The target is a type III secretion protein from Pantoea.

Target sequence: MREINQTEISAVSGAGLTEFIGNVNDALTQVSALFDNTVKSLAESTVIQDEIALSYKAFGLSVAKTLLSAFSGFLAKLAA

Starting nanobody binder, numbered sequentially along the chain: QWQLVESGGGLVQAGGSLRLSCTASGFPVSRYPMGWYRQTAGNEREWVAFIFSSGGTYYADSVKGRFTISRDNAKNTVYLQMNSLKPEDTAVYYCAASVVTAAGLDYYWGQGTPVTVSS

Predicted starting complex, target first:
């Protein structure tokens, strides 16, 4: 087991939490962007098989977006 | 106050290139996901590209291979290099910063810079 000095502990505690919040925000941003464009593609589609596939994708992204949003909001409150 | 100011839009021939700039004030562009959306008349905004705090980039399928997002942290500016432009790329381009608050994900938007690609 590697020894951890006081500076490393402080860096992990502060910078690690900030970086983790940033990674969650990046993921939420990515999922939200994909959702937006999936909904646009669905609105433009005229093929029923594509509409079904796009609807499943949009639903999955909606669930992921909702869960990430709740988690990110919690983290934002915790960091305040 | 947070501000995003876009520049570099204009008229360009199909096949041409254009570079958009977005200069931020009030926050460092490296802290938040920064990116570009575009909007044509009568339609919803379409996501184009993001550059994340890590430096990672992500692109919509419609622009992959043609557009490149980058940032200059010293100038607090994000760039969108648009190559091989098509008439379909004609839109108002908006710079965005993605921010999470207690209420969820929110975007800070610029005023938009119009881009017209003529055939």
């Amino acid at each position: 087991m590697r020894e951890i000095n006081q500076t490393e502990i402080s860096a992990v505690s502060g910078a690690g939490l900030t970086e983790f919040i940033g990674n969650v925000n990046d993921a939420l941003t990515q999922v939200s962007a994909l959702f937006d464009n999936t909904v646009k593609s669905l609105a433009e589609s005229t093929v029923i098989q594509d509409e079904i596939a796009l609807s499943y994708k949009a639903f999955g992204l909606s669930v992921a977006k909702t869960l990430l949003s709740a988690f990110s909001g919690f983290l934002a409150k915790l960091a305040a | 106050q947070w501000q995003l100011v876009e520049s570099g839009g204009g008229l360009v021939q199909a096949g041409g290139s254009l570079r958009l700039s977005c200069t931020a004030s009030g926050f460092p562009v490296s802290r938040y996901p920064m990116g570009w959306y575009r909007q044509t008349a009568g339609n919803e905004r379409e996501w184009v590209a993001f550059i994340f705090s890590s430096g990672g980039t992500y692109y919509a399928d419609s622009v992959k291979g043609r557009f490149t997002i980058s940032r200059d942290n010293a100038k607090n500016t994000v760039y969108l290099q648009m190559n091989s432009l098509k008439p379909e790329d004609t839109a108002v381009y908006y710079c965005a910063a993605s921010v999470v608050t207690a209420a969820g994900l929110d975007y800070y938007w610029g005023q938009g810079t119009p881009v017209t690609v003529s055939s």

Every structure and outcome here is a computed prediction, not a measurement.

What would you expect from changing F to Q at position 50, in the binder's CDR2?

Prediction: Weaker binding, likely. The ring of F50 rests against the target's T29 and A33, while Q cannot be placed reliably. A polar amide may be a poor partner for the methyl groups on that patch.

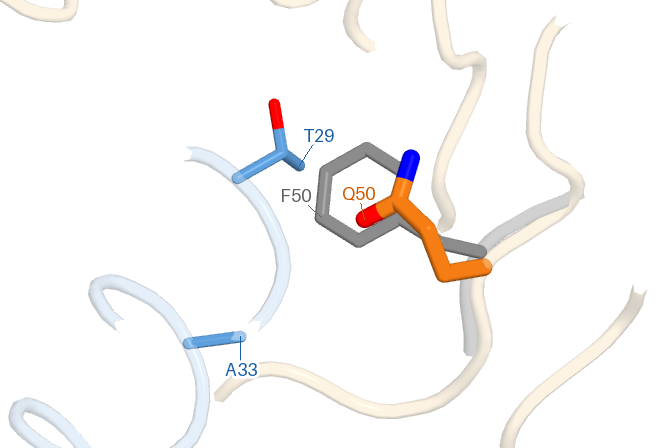
F to Q at position 50, overlaid on the earlier pose, with the old side chain gray, the new one orange and target T29 and A33 blue. In every panel, a dashed line is a polar contact in that particular model; the text goes by what most predictions agree on, which may be fewer bonds.

Is the effect of T to R at position 101, in CDR3, positive, negative or null?

Prediction: Null. T101 only grazes the target's G73 and A76, and where the long, charged R would sit is uncertain. The starting design remains the best so far.

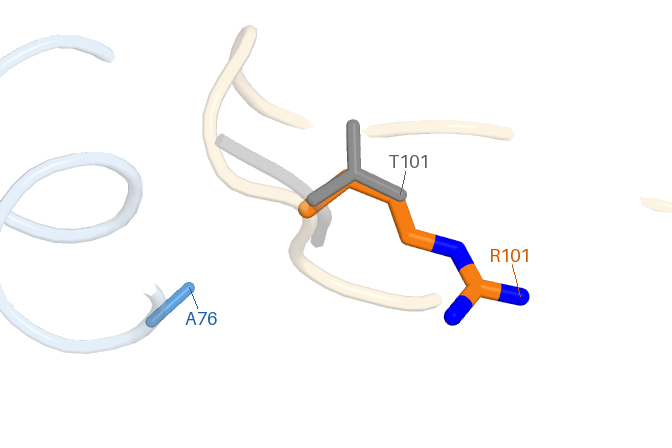
T to R at position 101, beside target A76.

Is F to E at position 52, in CDR2, likely to harm binding?

Prediction: No, likely neutral. F52 lies against the target's D26, T29 and Q30. Putting an acid near D26 might seem costly, but E has no dependable placement, and the contacts don't explain why it is tolerated.

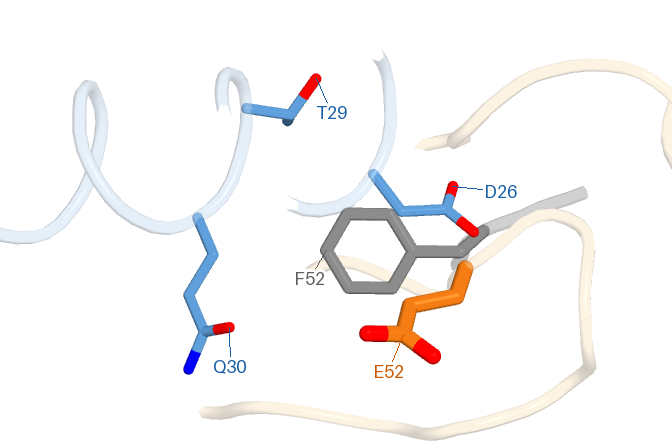
F to E at position 52, with target D26, T29 and Q30.

What should happen with S to H at position 98, in CDR3?

Prediction: Expect weaker binding. S98 sits against the target's T29 and hydrogen bonds to it. The position of H is unresolved, and its ring may be too bulky to stand in for a small hydroxyl.

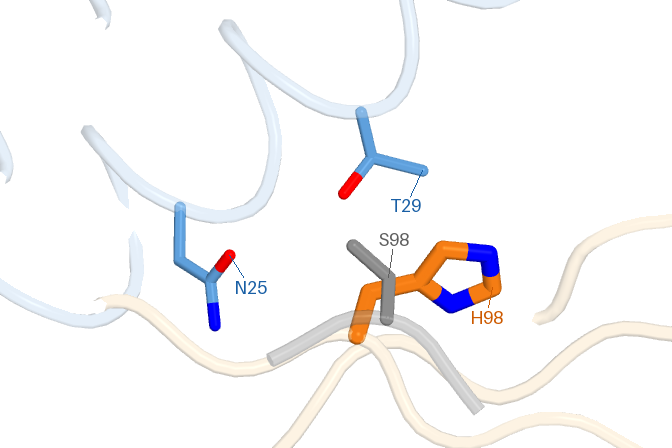
S to H at position 98, with target N25 and T29.

Does L to V at position 105, in CDR3, have a positive, negative or null effect on affinity?

Prediction: Null. The shorter V still reaches the target's L28, preserving a hydrophobic contact. Elsewhere, binder V100 trades target S72 for L28, and binder Y37 and S53 lose their hydrogen bonds to target D36 and D26, respectively. The edit is not kept.

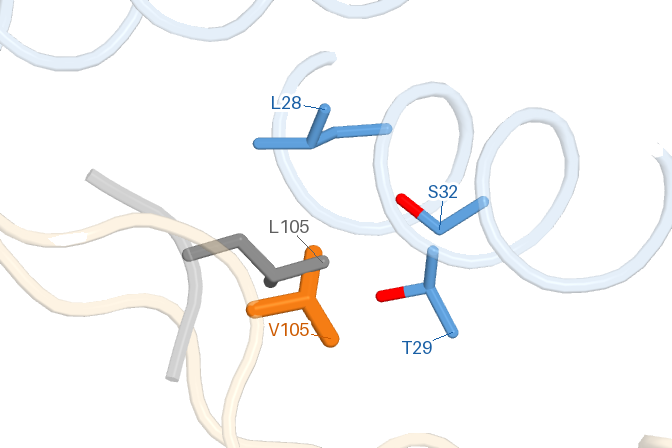
L to V at position 105, with target L28, T29 and S32.

Would L to S at position 105 hurt binding?

Prediction: No, probably neutral. S gives up the contact with target L28 and hydrogen bonds to target S32 and D36. The binder shifts, bringing its R31 to the target's T18, I21 and N25, while its Y37, E46 and W47 lose their respective links to target D36, K40 and A33. The gains and losses seem to cancel, and L105 stays.

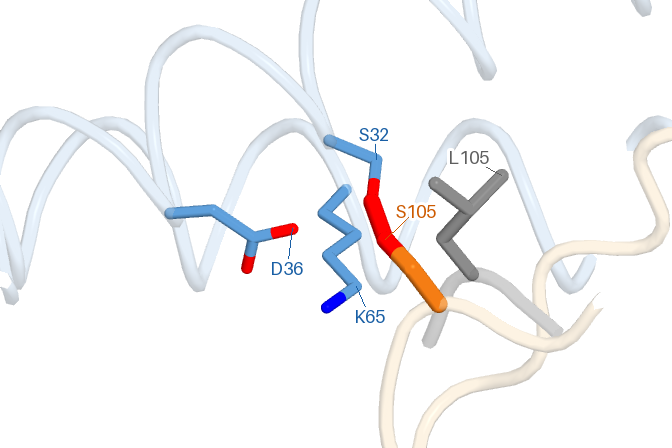
L to S at position 105, with the old binder overlaid on the new pose near target S32, D36 and K65.

What would you expect from S to Y at position 98?

Prediction: Weaker binding, probably. Y has a hydroxyl too, but at the far end of a large ring. It cannot be placed with confidence, and that reach seems unlikely to reproduce the hydrogen bond from S98 to target T29.

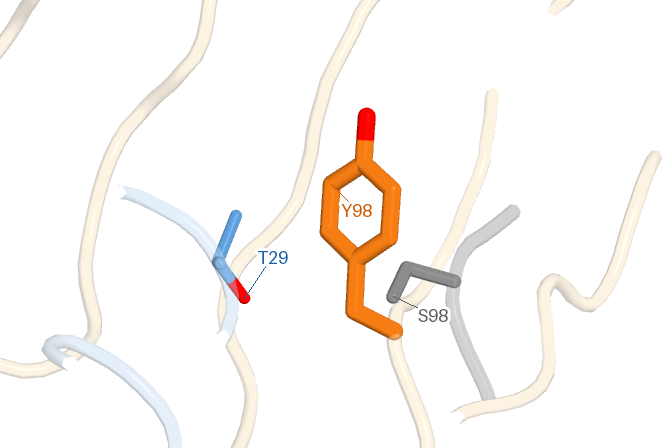
S to Y at position 98, beside target T29.

Is T to S at position 101 positive, negative or null for affinity?

Prediction: Null. S brushes the target's G73 and A76 as lightly as T does. With R also neutral, this position appears to contribute little, and T101 remains.

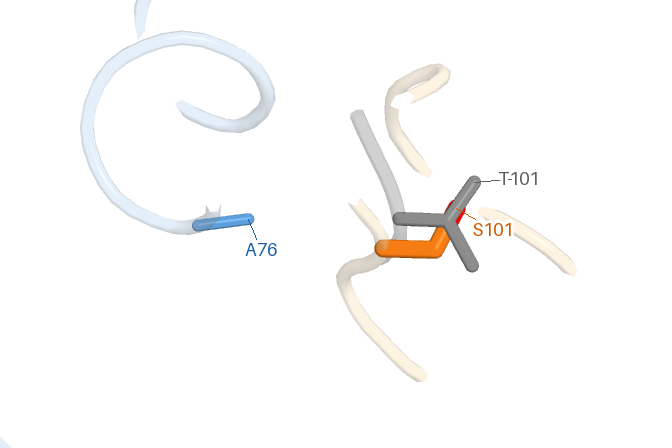
T to S at position 101, beside target A76.

Is F to V at position 50 likely to be harmful?

Prediction: No, likely neutral. Whether V keeps the ring's contacts with target T29 and A33 is unclear. Still, V is tolerated where Q is not, which suggests that nonpolar character matters here. F50 stays in place.

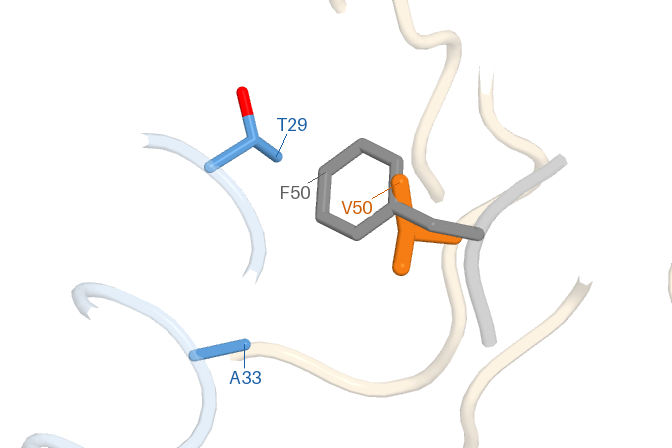
F to V at position 50, with target T29 and A33.

How should the binder fare with S to D at position 98?

Prediction: Expect weaker binding. D is fairly short, but finds no clear position in the model. A charged carboxylate is costly to take out of water, which may make it a poor replacement for the hydroxyl against target T29.

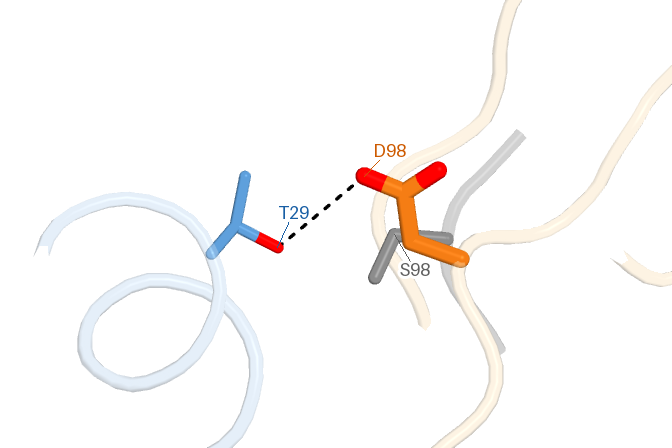
S to D at position 98, beside target T29.

Is the effect of F to L at position 52 positive, negative or null?

Prediction: Positive. L stays against target D26 and T29 but leaves Q30. The backbones of binder S53 and S54 gain hydrogen bonds to target D26, and binder Y58 gains one to Q30, while binder Y37 and W47 lose theirs to target D36 and N37. The gain may come from how the surrounding loop settles. This becomes the best design so far, and L52 carries forward.

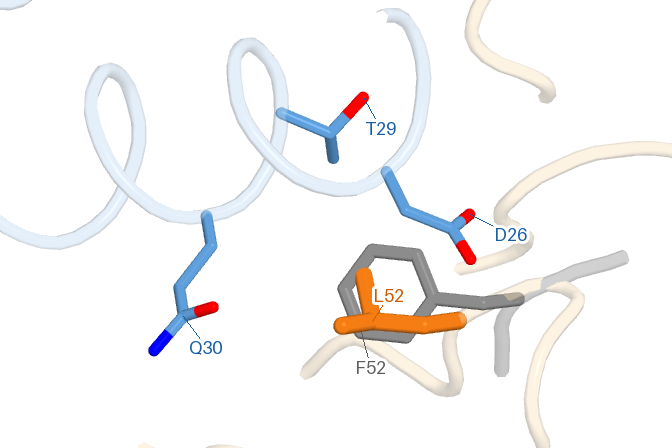
F to L at position 52, with target D26, T29 and Q30.

Is L to A at position 105 likely to harm this new design?

Prediction: Yes, likely harmful. L105 leans on the target's L28, whereas the placement of A is uncertain. Perhaps A offers neither the hydrophobic reach of V nor the hydrogen bonds of S, though those neutral results come from the starting design.

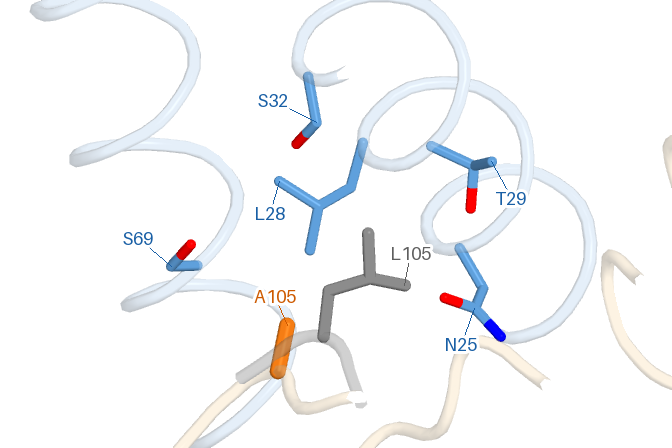
L to A at position 105, with target N25, L28, T29, S32 and S69.

What would you expect from S to L at position 98?

Prediction: Much weaker binding. In the best design so far, S98 nestles against target T29 and hydrogen bonds to it, while its backbone bonds to target N25. L has no reliable placement, and its extra bulk and missing hydroxyl are both plausible causes.

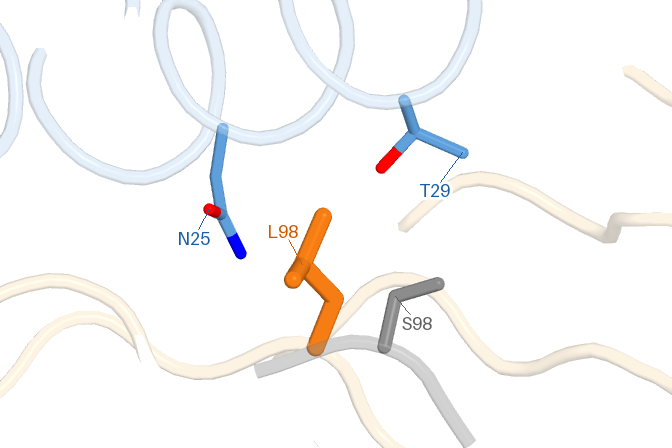
S to L at position 98, with target N25 and T29.

Does S to D at position 53, in CDR2, have a positive, negative or null effect?

Prediction: Strongly negative. S53 hydrogen bonds to the target's D26 through both side chain and backbone. The model leaves the position of D in doubt, but repulsion between neighboring acids is a reasonable explanation.

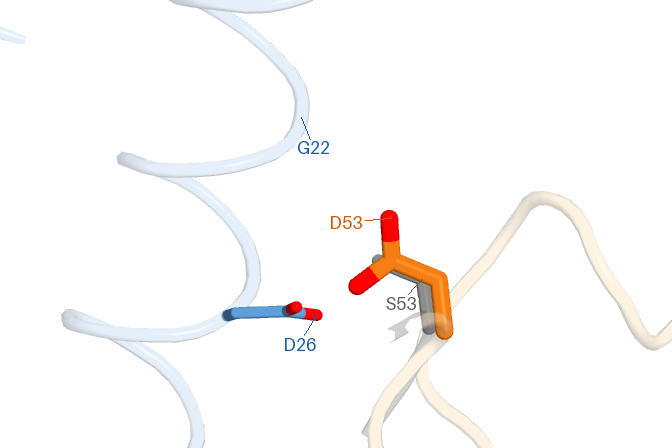
S to D at position 53, overlaid on the earlier pose, with target G22 and D26.

Would L to Y at position 52 be harmful to binding?

Prediction: No, likely beneficial. Y keeps the contacts with target D26 and T29, reaches Q30, and hydrogen bonds to both its side chain and backbone. A ring tipped with a hydroxyl seems well suited to this polar stretch of helix.

The binder also shifts. Its Y37 and W47 regain their hydrogen bonds to target D36 and N37, and W47 meets target Q30. Its P33 leaves target N25 and D26, and its S53 loses the backbone bond to D26. Y52 carries forward in the new best design so far.

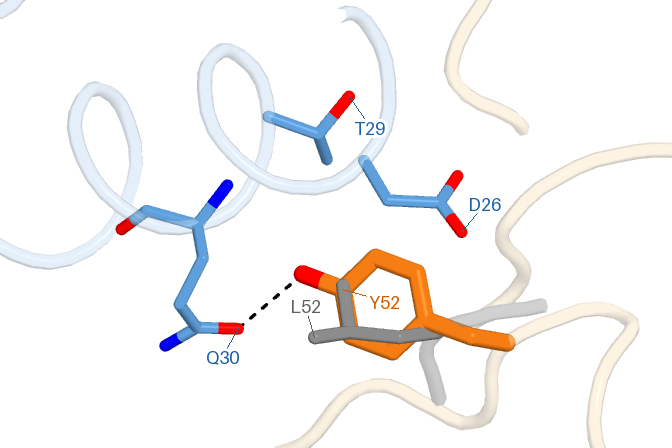
L to Y at position 52, with target D26, T29 and Q30.

What should happen with S to M at position 98?

Prediction: Expect much weaker binding. M is flexible, but lacks the hydroxyl that S98 offers target T29, and its position is unresolved. Like H, Y, D and L, it is larger than S, which hints at a tight space.

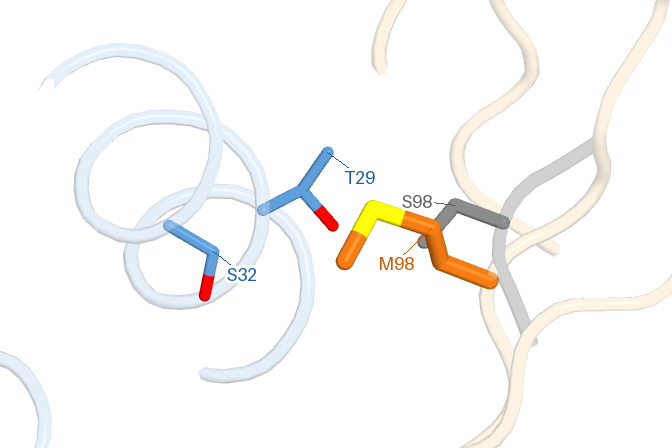
S to M at position 98, with target T29 and S32.

Is V to I at position 100, in CDR3, positive, negative or null for affinity?

Prediction: Negative. V100 touches the target's N25 and L28, while I keeps N25 and exchanges L28 for V24 and S72. Binder P33 and S98 also gain contacts with target N25, as does binder A102 with target K77. Losing hydrophobic L28 may matter, but the contacts alone don't explain the decline.

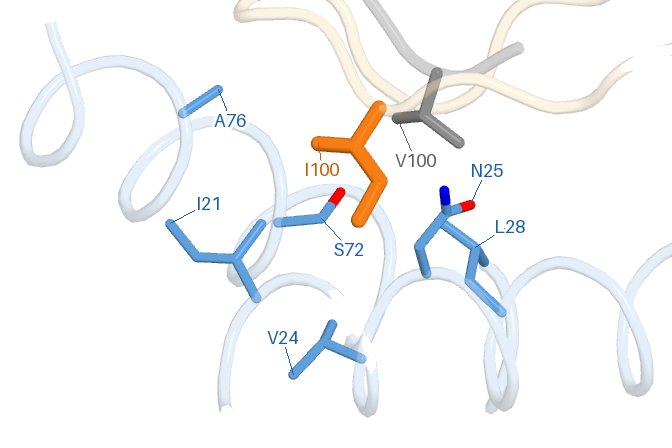
V to I at position 100, with target residues including V24, N25, L28 and S72.

Is F to W at position 50 likely to harm binding?

Prediction: No, likely beneficial. F touches target T29 and A33, while the larger W touches only T29, so the contacts don't account for the gain. The result does fit the preference for a largely nonpolar side chain suggested by Q and V. W50 is kept.

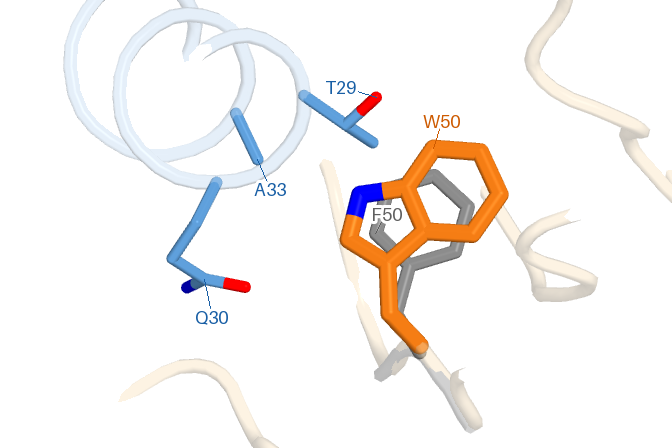
F to W at position 50, with target T29, Q30 and A33.

The best design overall carries F to W at position 50 and F to Y at position 52. It is predicted to bind far better than the start, with moderate confidence in the modelled interface.

Final sequence: QWQLVESGGGLVQAGGSLRLSCTASGFPVSRYPMGWYRQTAGNEREWVAWIYSSGGTYYADSVKGRFTISRDNAKNTVYLQMNSLKPEDTAVYYCAASVVTAAGLDYYWGQGTPVTVSS

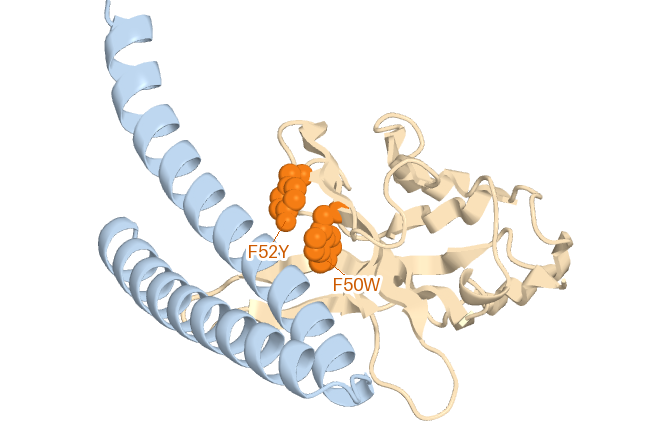
The final complex, with the target pale blue, the binder pale orange and the side chains that differ from the start as orange spheres.

So what does this target want? The predictions favor a binder that covers its helical surface from N25 to K40, centered on T29. In the binder's CDR2, they favor a largely nonpolar side chain at position 50, with W the best tried, and Y at position 52, where it can lie along the helix and hydrogen bond to target Q30.

In CDR3, they favor the small hydroxyl of S98 against target T29, with V100 and L105 against target L28. Position 105 accepts V or S in the starting design, and position 101 is indifferent to the edits tried. The binder's framework residues Y37, E46 and W47 extend the modelled interface to target D36, K40 and N37, though no trial edits them.

The edits to avoid, by these predictions, are anything larger than S at position 98, an acid at 53 near target D26, Q at 50, I at 100 and A at 105.